The target, an ABM domain-containing protein from Gammaproteobacteria: MMVTHTTVVRAVRGRSEQLGQCLHTLQEPMQQMVGCLGFEVAQVKEDPAVWQLQGRWQSDAALHDFFAAPRLQQVFDQAIRHCLLASVEC

The starting minibinder: ELKDIFKRFVRYGDEDDAFYLLLLLVTNVNFDLDEDESEEEMQRKALRQQRKLKKRAKRIFNEVKKQLEEGEDDDDN

Computed backbone of the complex, before any changes:
């Protein structure tokens, strides 16, 4: 069963470009994961402080592997440590 | 709905660190940062919120695991 997951994040004021650079490092690694059917990082045009991570996954197992990925943890740890991330919206 | 996602993850996965990221990415988390404060104060608040989230994730993981082991939802008796 194919599963789509979208995460919406908001940058700290003045740090959207830094957040975007950090998030974009996820694109190639996530796209190469087994079971990834697509993964995109996109800035929201109407609110540049906001970024969307949209992934399409072949199965629940592939989605679980995404949430367990060391690269995902590293990127969000970096964003938090450098105060780039104001909120995560669902 | 969130409970269904958490149950699926607990049933399939088994690592606390992975569950923390699930909670971060599928719930509305606000770090409550104030850009008028120093960089050090902002960082301290962000890391404190991260620690709180990790503790919350451990509690939720264990609660969901207990519910799965009990195998029931008494509301539907």
């Amino acid at each position: 069963m194919m599963v789509t997951h979208t995460t919406v994040v908001r940058a700290v004021r003045g740090r959207s470009e830094q957040l975007g650079q950090c998030l974009h490092t996820l694109q190639e690694p996530m796209q190469q994961m087994v079971g990834c059917l697509g993964f995109e990082v996109a800035q929201v045009k109407e609110d540049p402080a906001v970024w969307q991570l949209q992934g399409r996954w072949q199965s629940d197992a592939a989605l679980h592997d995404f949430f367990a990925a060391p690269r995902l943890q590293q990127v969000f740890d970096q964003a938090i440590r450098h105060c780039l991330l104001a909120s995560v919206e669902c | 709905e969130l409970k269904d996602i958490f149950k699926r993850f607990v049933r399939y996965g088994d690592e606390d660190d992975a569950f923390y990221l699930l909670l971060l990415l599928v719930t509305n988390v606000n770090f409550d940062l104030d850009e008028d404060e120093s960089e050090e104060e902002m960082q301290r608040k962000a890391l404190r919120q991260q620690r709180k989230l990790k503790k919350r994730a451990k509690r939720i993981f264990n609660e969901v695991k207990k519910q799965l082991e009990e195998g029931e939802d008494d509301d539907d008796n």

The site spans target helices bearing His64, Phe67, Phe76 and Ile80, strands bearing His5, Thr7, Ala86 and Val88, and nearby loops. The binder covers it with three helices and a long loop. All structures and outcomes here are computed, so every effect on binding is a prediction.

## Step 1

Problem: What do E1S, D32G and M42K do to the starting design?

Solution: The variant ranks higher and becomes the running best. Binder Ser1 and Gly32 make no lasting contact, while Lys42 gives up packing on target Cys83 and sits near the like-charged Arg15. Binder Phe9 shifts from target Phe67 to Asp60 and Leu63. These contacts do not readily explain the gain.

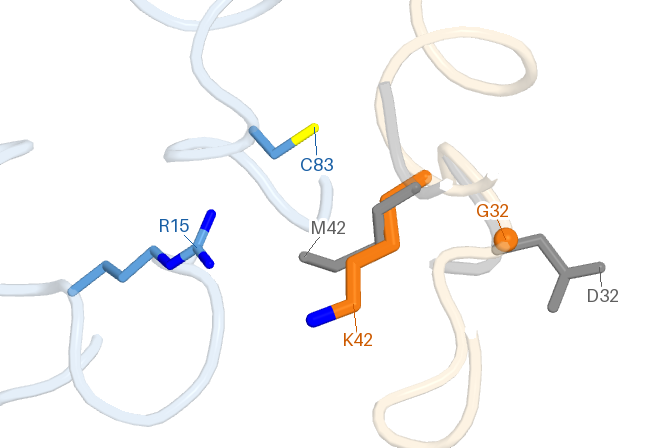
M42K and D32G, with old side chains in gray, new in orange, and target Arg15 and Cys83 in blue. Each close-up shows one of several predicted models, with close polar atoms joined by dashes; the discussion ignores those that don't recur across predictions.

## Step 2

Problem: How do E15D and F31V fare?

Solution: They rank far lower, with no reliable pose. Binder Glu15 has no steady partner, whereas Phe31 rests on target Ile80 and Leu85 and pairs backbones with Ala86. Valine may be too small for that hydrophobic patch.

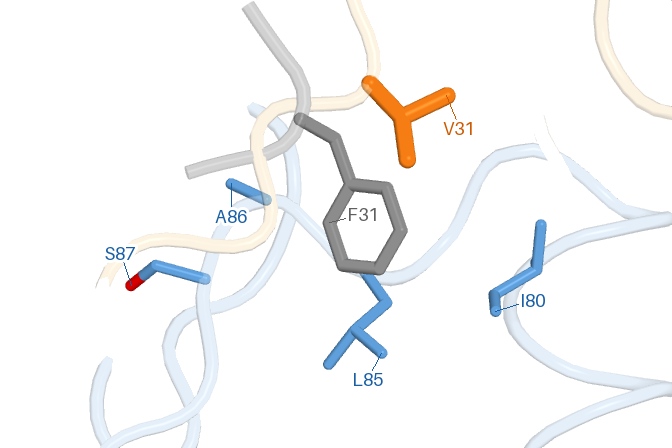
F31V, with target Ile80, Leu85 and Ala86.

## Step 3

Problem: What follows from L25G with N30D?

Solution: The design ranks lower. Binder Leu25 packs against target Thr7, Phe67 and Phe76, and binder Asn30 against target Ser87. Both replacements merely graze the surface, so lost packing is a plausible cause.

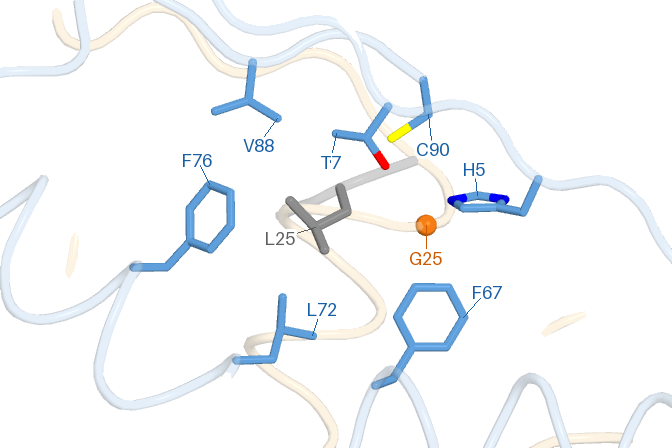
L25G, with target Thr7, Phe67 and Phe76.

## Step 4

Problem: Where do L24Q and A46L land?

Solution: Far lower, and without a dependable pose. Polar glutamine probably suits target Phe76 and Val88 less well than binder Leu24 does. Binder Ala46 only brushes target Ile80, though leucine could crowd it.

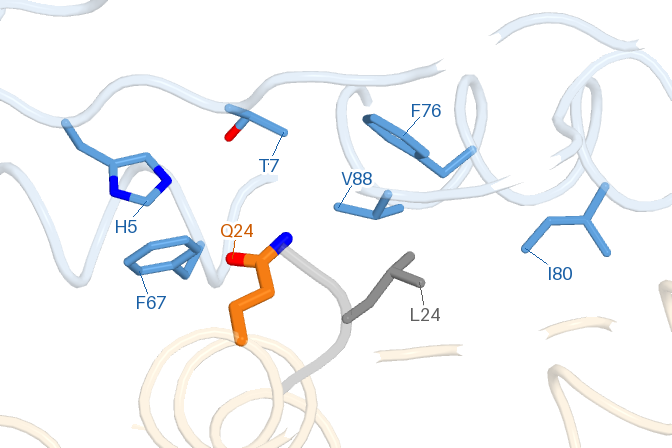
L24Q laid onto the earlier pose, with target Phe76 and Val88.

## Step 5

Problem: What about Y12E with D17G?

Solution: This pair ranks higher and is carried forward. Binder Tyr12's packing on target Asp60, Ala61 and His64 gives way to a hydrogen bond from glutamate to that histidine. Binder Gly17 loses most of aspartate's contact with target Gln73. The first helix also resettles, with binder Ser1 and Ile5 meeting target Asp60 in place of binder Arg8 and Phe9. Either substitution could be responsible.

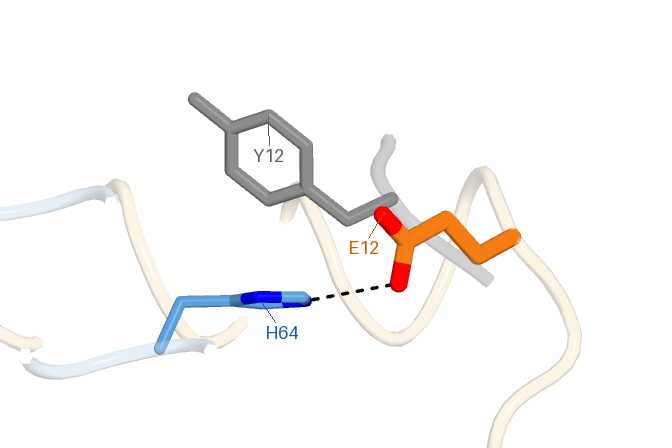
Y12E, with target His64 and the old binder laid onto the new pose.

## Step 6

Problem: How do R8Y and V29L compare with the running best?

Solution: They rank far lower, leaving the binder's placement uncertain. Binder Arg8 lies against target His64, and binder Val29 pairs backbones with target Val88. Leucine favors an extended backbone less than valine, which may matter, as may the new ring at position 8.

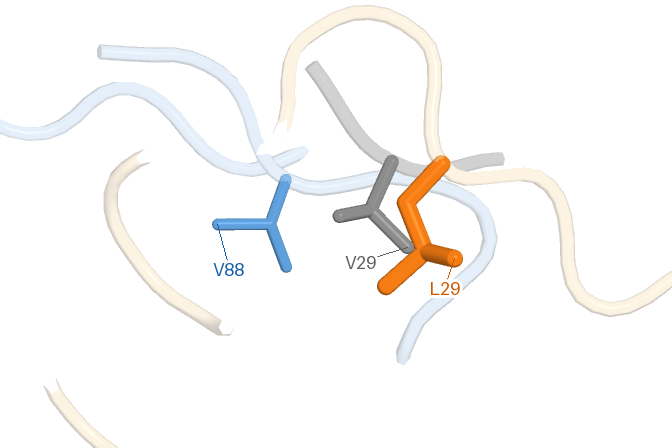
V29L, with target Val88.

## Step 7

Problem: What comes of D16E and Q50L?

Solution: The rank is about the same, so neither is kept. Binder position 16 still skims target Gln73. Binder Leu50 retains contact with target Ile80 and exchanges a hydrogen bond to Asp77 for packing on Arg81, perhaps an even trade.

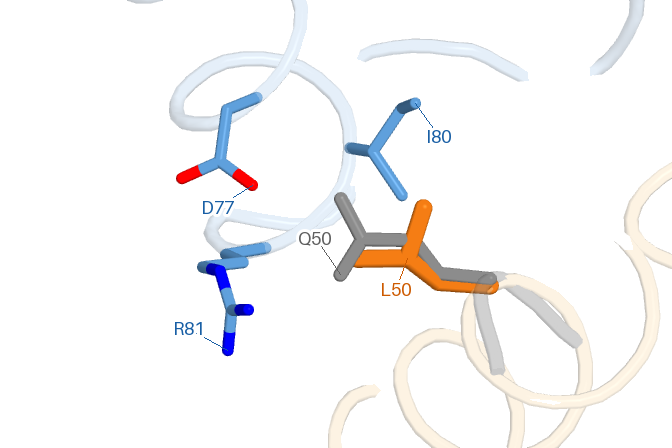
Q50L, with target Asp77, Ile80 and Arg81.

## Step 8

Problem: And E12A with Y20L?

Solution: The variant ranks far lower. Binder Ala12 cannot hydrogen-bond to target His64. Binder Leu20 touches target Leu72 and Gln73 but lacks tyrosine's bond to the Gln73 backbone and its packing on Phe76. Both losses may contribute.

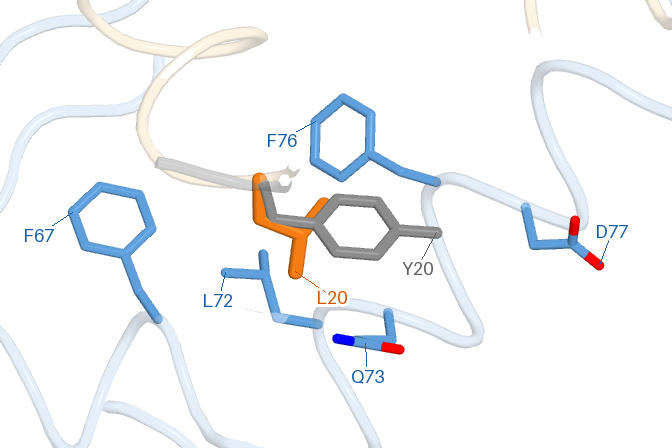
Y20L, with target Leu72, Gln73 and Phe76.

## Step 9

Problem: Where do I5Y and L24V place the design?

Solution: It ranks far lower. In the running best, binder Leu24 nestles among target Thr7, Phe67, Leu72 and Phe76; the shorter valine meets only Val88. Binder position 5 leaves target Asp60, Leu63 and His64 for Phe67, suggesting that both helices sit differently.

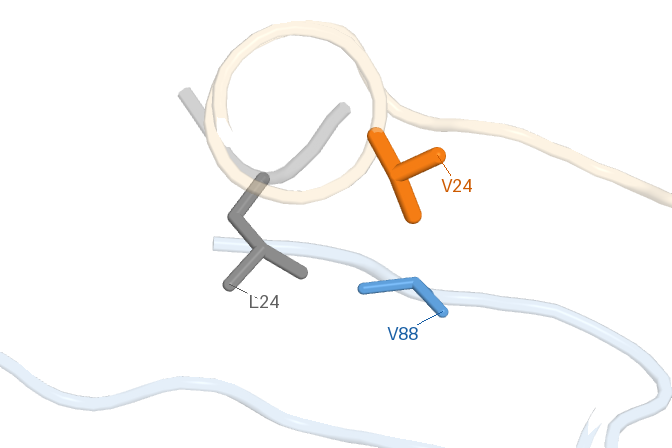
L24V, with target Val88 and the old binder laid onto the new pose.

## Step 10

Problem: What happens with F31T and K42Y?

Solution: They rank far lower, and no convincing pose emerges. Binder Tyr42 removes a positive charge near target Arg15, but binder Thr31 lacks the ring that covers target Ile80, Leu85 and Ala86. As in step 2, losing phenylalanine is the likelier cause.

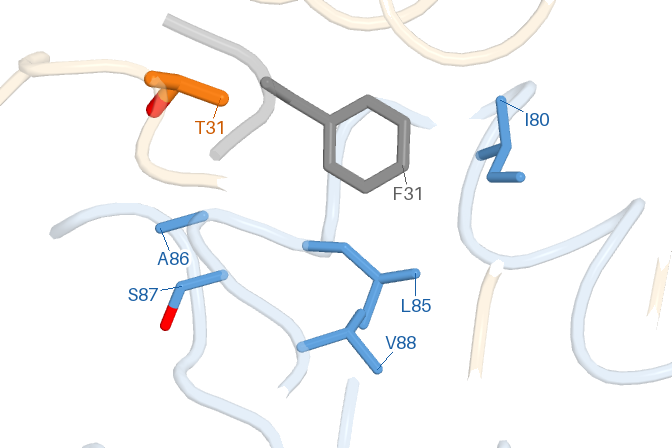
F31T, with target Ile80, Leu85 and Ala86.

## Step 11

Problem: How does the design respond to F9Y and N28D?

Solution: Its rank is far lower and its pose unresolved. Binder Phe9 packs on target His64, Phe67 and Ala68, where a hydroxyl may fit poorly. Binder Asn28 bonds to the target's Cys90 backbone, and aspartate lacks its hydrogen-bond donor.

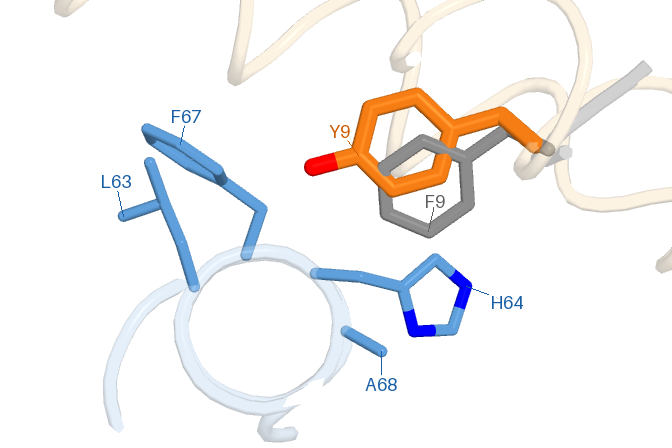
F9Y laid onto the earlier pose, with target His64, Phe67 and Ala68.

## Step 12

Problem: What do L24Y and E35G bring?

Solution: A far lower rank. Binder Tyr24 keeps target Thr7, Phe67 and Phe76 and gains Cys90, but loses Leu72 and the backbone hydrogen bond to Thr7. Binder Gly35 forfeits a salt bridge with target Arg13. Extra bulk or lost charge could explain it.

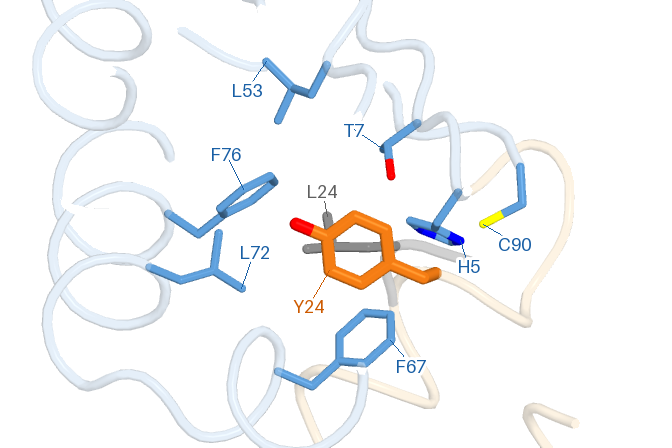
L24Y, with target Thr7, Phe67, Leu72 and Phe76.

## Step 13

Problem: How do F9Y, E12D and G32N fare together?

Solution: The trio ranks far lower. Binder Tyr9 bonds to the target's Ala68 backbone but stops packing on His64, which the binder's shorter Asp12 scarcely reaches. Binder Asn32 loses glycine's faint touch on target Ala86. A displaced first helix is one possible cause.

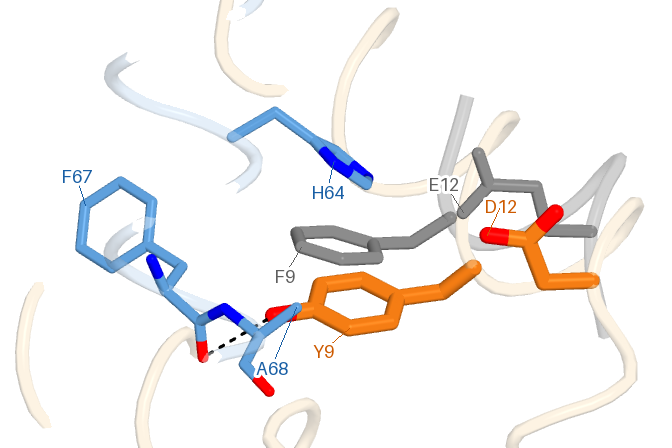
F9Y and E12D, with target His64, Phe67 and Ala68.

## Step 14

Problem: What if F9Y comes with L25Y?

Solution: This too ranks far lower. Binder Tyr25 keeps leucine's contacts with target His5 and Phe67, while binder Tyr9 bonds to the target's His64 backbone and leaves Phe67 and Ala68. F9Y is common to steps 11, 13 and 14, which implicates it without isolating it.

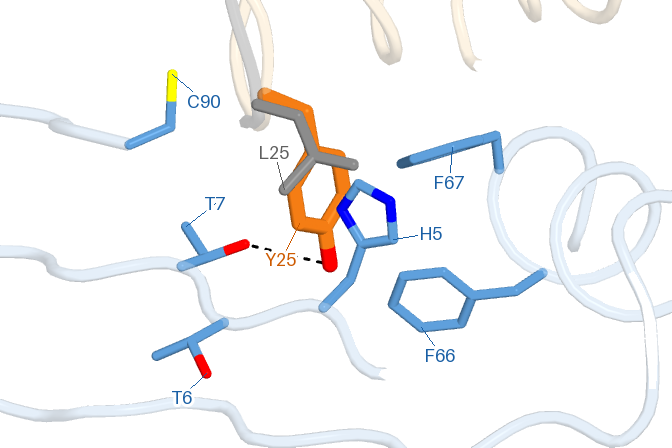
L25Y, with target His5 and Phe67.

## Step 15

Problem: Where do L21Y and T27I rank?

Solution: Lower. Binder position 21 still rests on target Phe67, and binder position 27 still grazes target Val88 and Cys90. The contacts leave the drop unexplained.

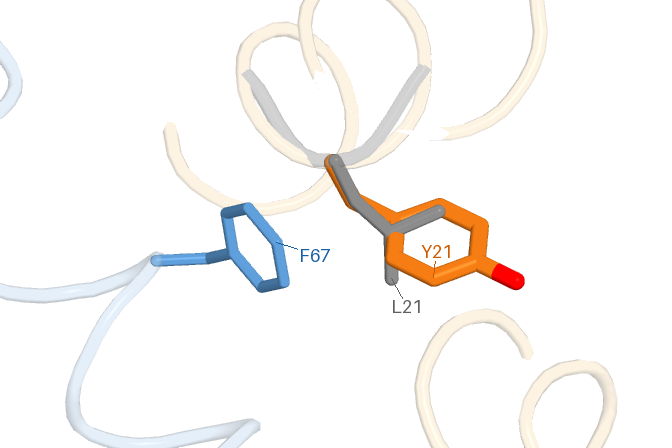
L21Y, with target Phe67.

## Step 16

Problem: What is the effect of G17Y, V29I and K42W?

Solution: The design ranks far lower and has no trustworthy pose. Each substitution adds bulk, near target Phe67 and Gln73, at the backbone pairing with Val88, and near Arg15, respectively. Any could cause crowding.

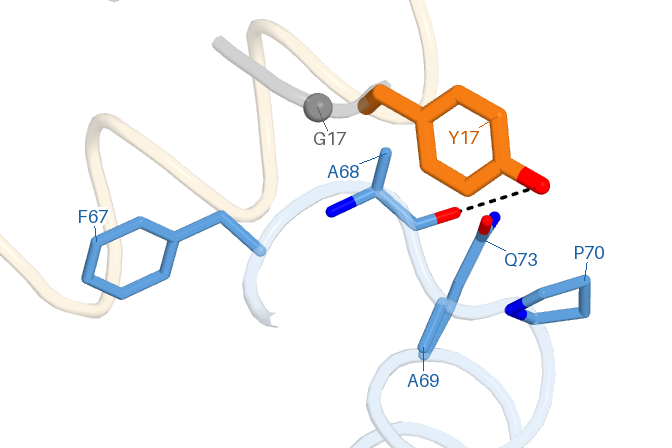
G17Y, with target Phe67 and Gln73.

## Step 17

Problem: How about L25S with K42M?

Solution: The pair ranks higher and enters the running best. Binder Ser25 replaces packing on target His5 and Phe67 with a hydrogen bond to His5, which glycine, lacking a hydroxyl, cannot offer in step 3. Binder Met42 regains target Cys83 and removes the like charge beside Arg15. Either may help, although binder Glu35 loses its salt bridge.

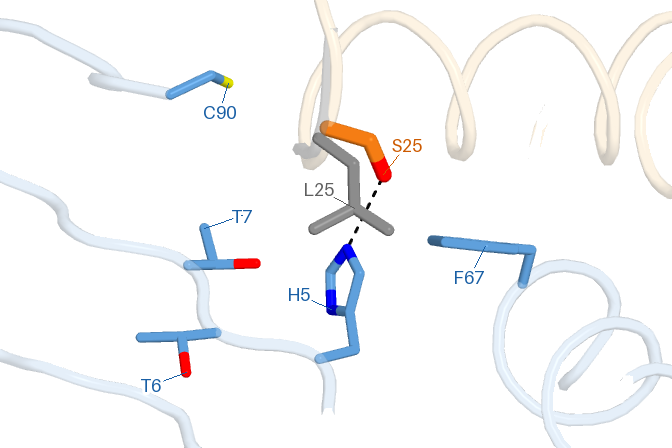
L25S, with target His5 and Phe67.

## Step 18

Problem: What do I5V, E12D and N28R yield?

Solution: The rank is roughly level, and the running best stays. Binder Val5 keeps target Asp60 and His64 but loses Leu63. Binder Asp12 and Arg28 give up hydrogen bonds to target His64 and Cys90, though arginine packs on the latter. Those bonds appear dispensable here.

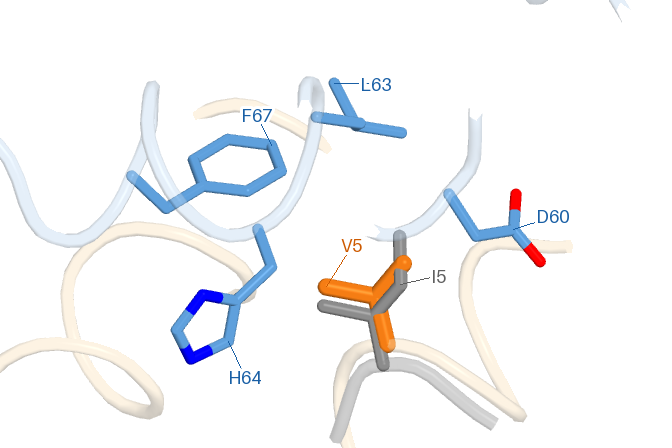
I5V, with target Asp60, Leu63 and His64.

## Step 19

Problem: How do D16E, D34S and E70A compare?

Solution: They rank about equal and are not kept. Binder position 16 still just brushes target Gln73, while binder positions 34 and 70 have no stable contact before or after, consistent with little effect.

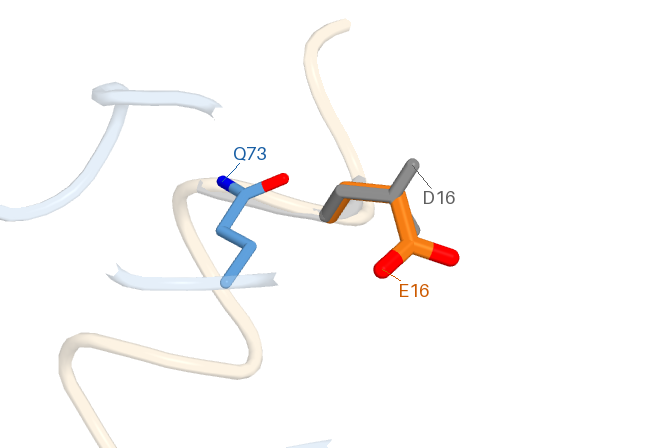
D16E, with target Gln73.

## What the target wants

The best design overall comes from step 17: SLKDIFKRFVREGDEDGAFYLLLLSVTNVNFGLDEDESEEEMQRKALRQQRKLKKRAKRIFNEVKKQLEEGEDDDDN

It carries E1S, Y12E, D17G, L25S and D32G, ranks far higher than the start, and has a confidently predicted interface.

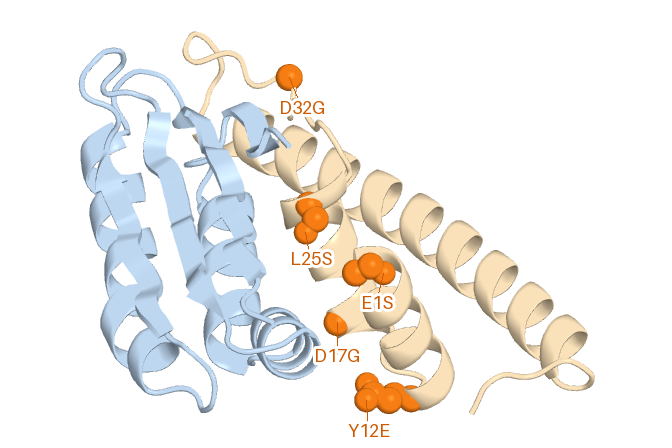
The final complex, with the target pale blue, the binder pale orange, and side chains that differ from the start as orange spheres.

Because substitutions come in groups, single-position preferences are inferences. The predictions favor closely fitted hydrophobic anchors on the binder: Phe9 on target His64, Phe67 and Ala68; Leu24 among target Thr7, Phe67, Leu72 and Phe76; and Phe31 on target Ile80 and Leu85. They also favor binder Tyr20 against target Gln73 and Phe76, and Val29 in the loop that pairs with the target's strand.

Around these, the favored binder has an acidic residue at 12, glycine at 17, and a small hydrogen-bonding serine at 25 together with uncharged methionine at 42. The predictions argue against shrinking Phe31, adding a hydroxyl to Phe9, enlarging Val29, or making Leu24 smaller, bulkier or polar.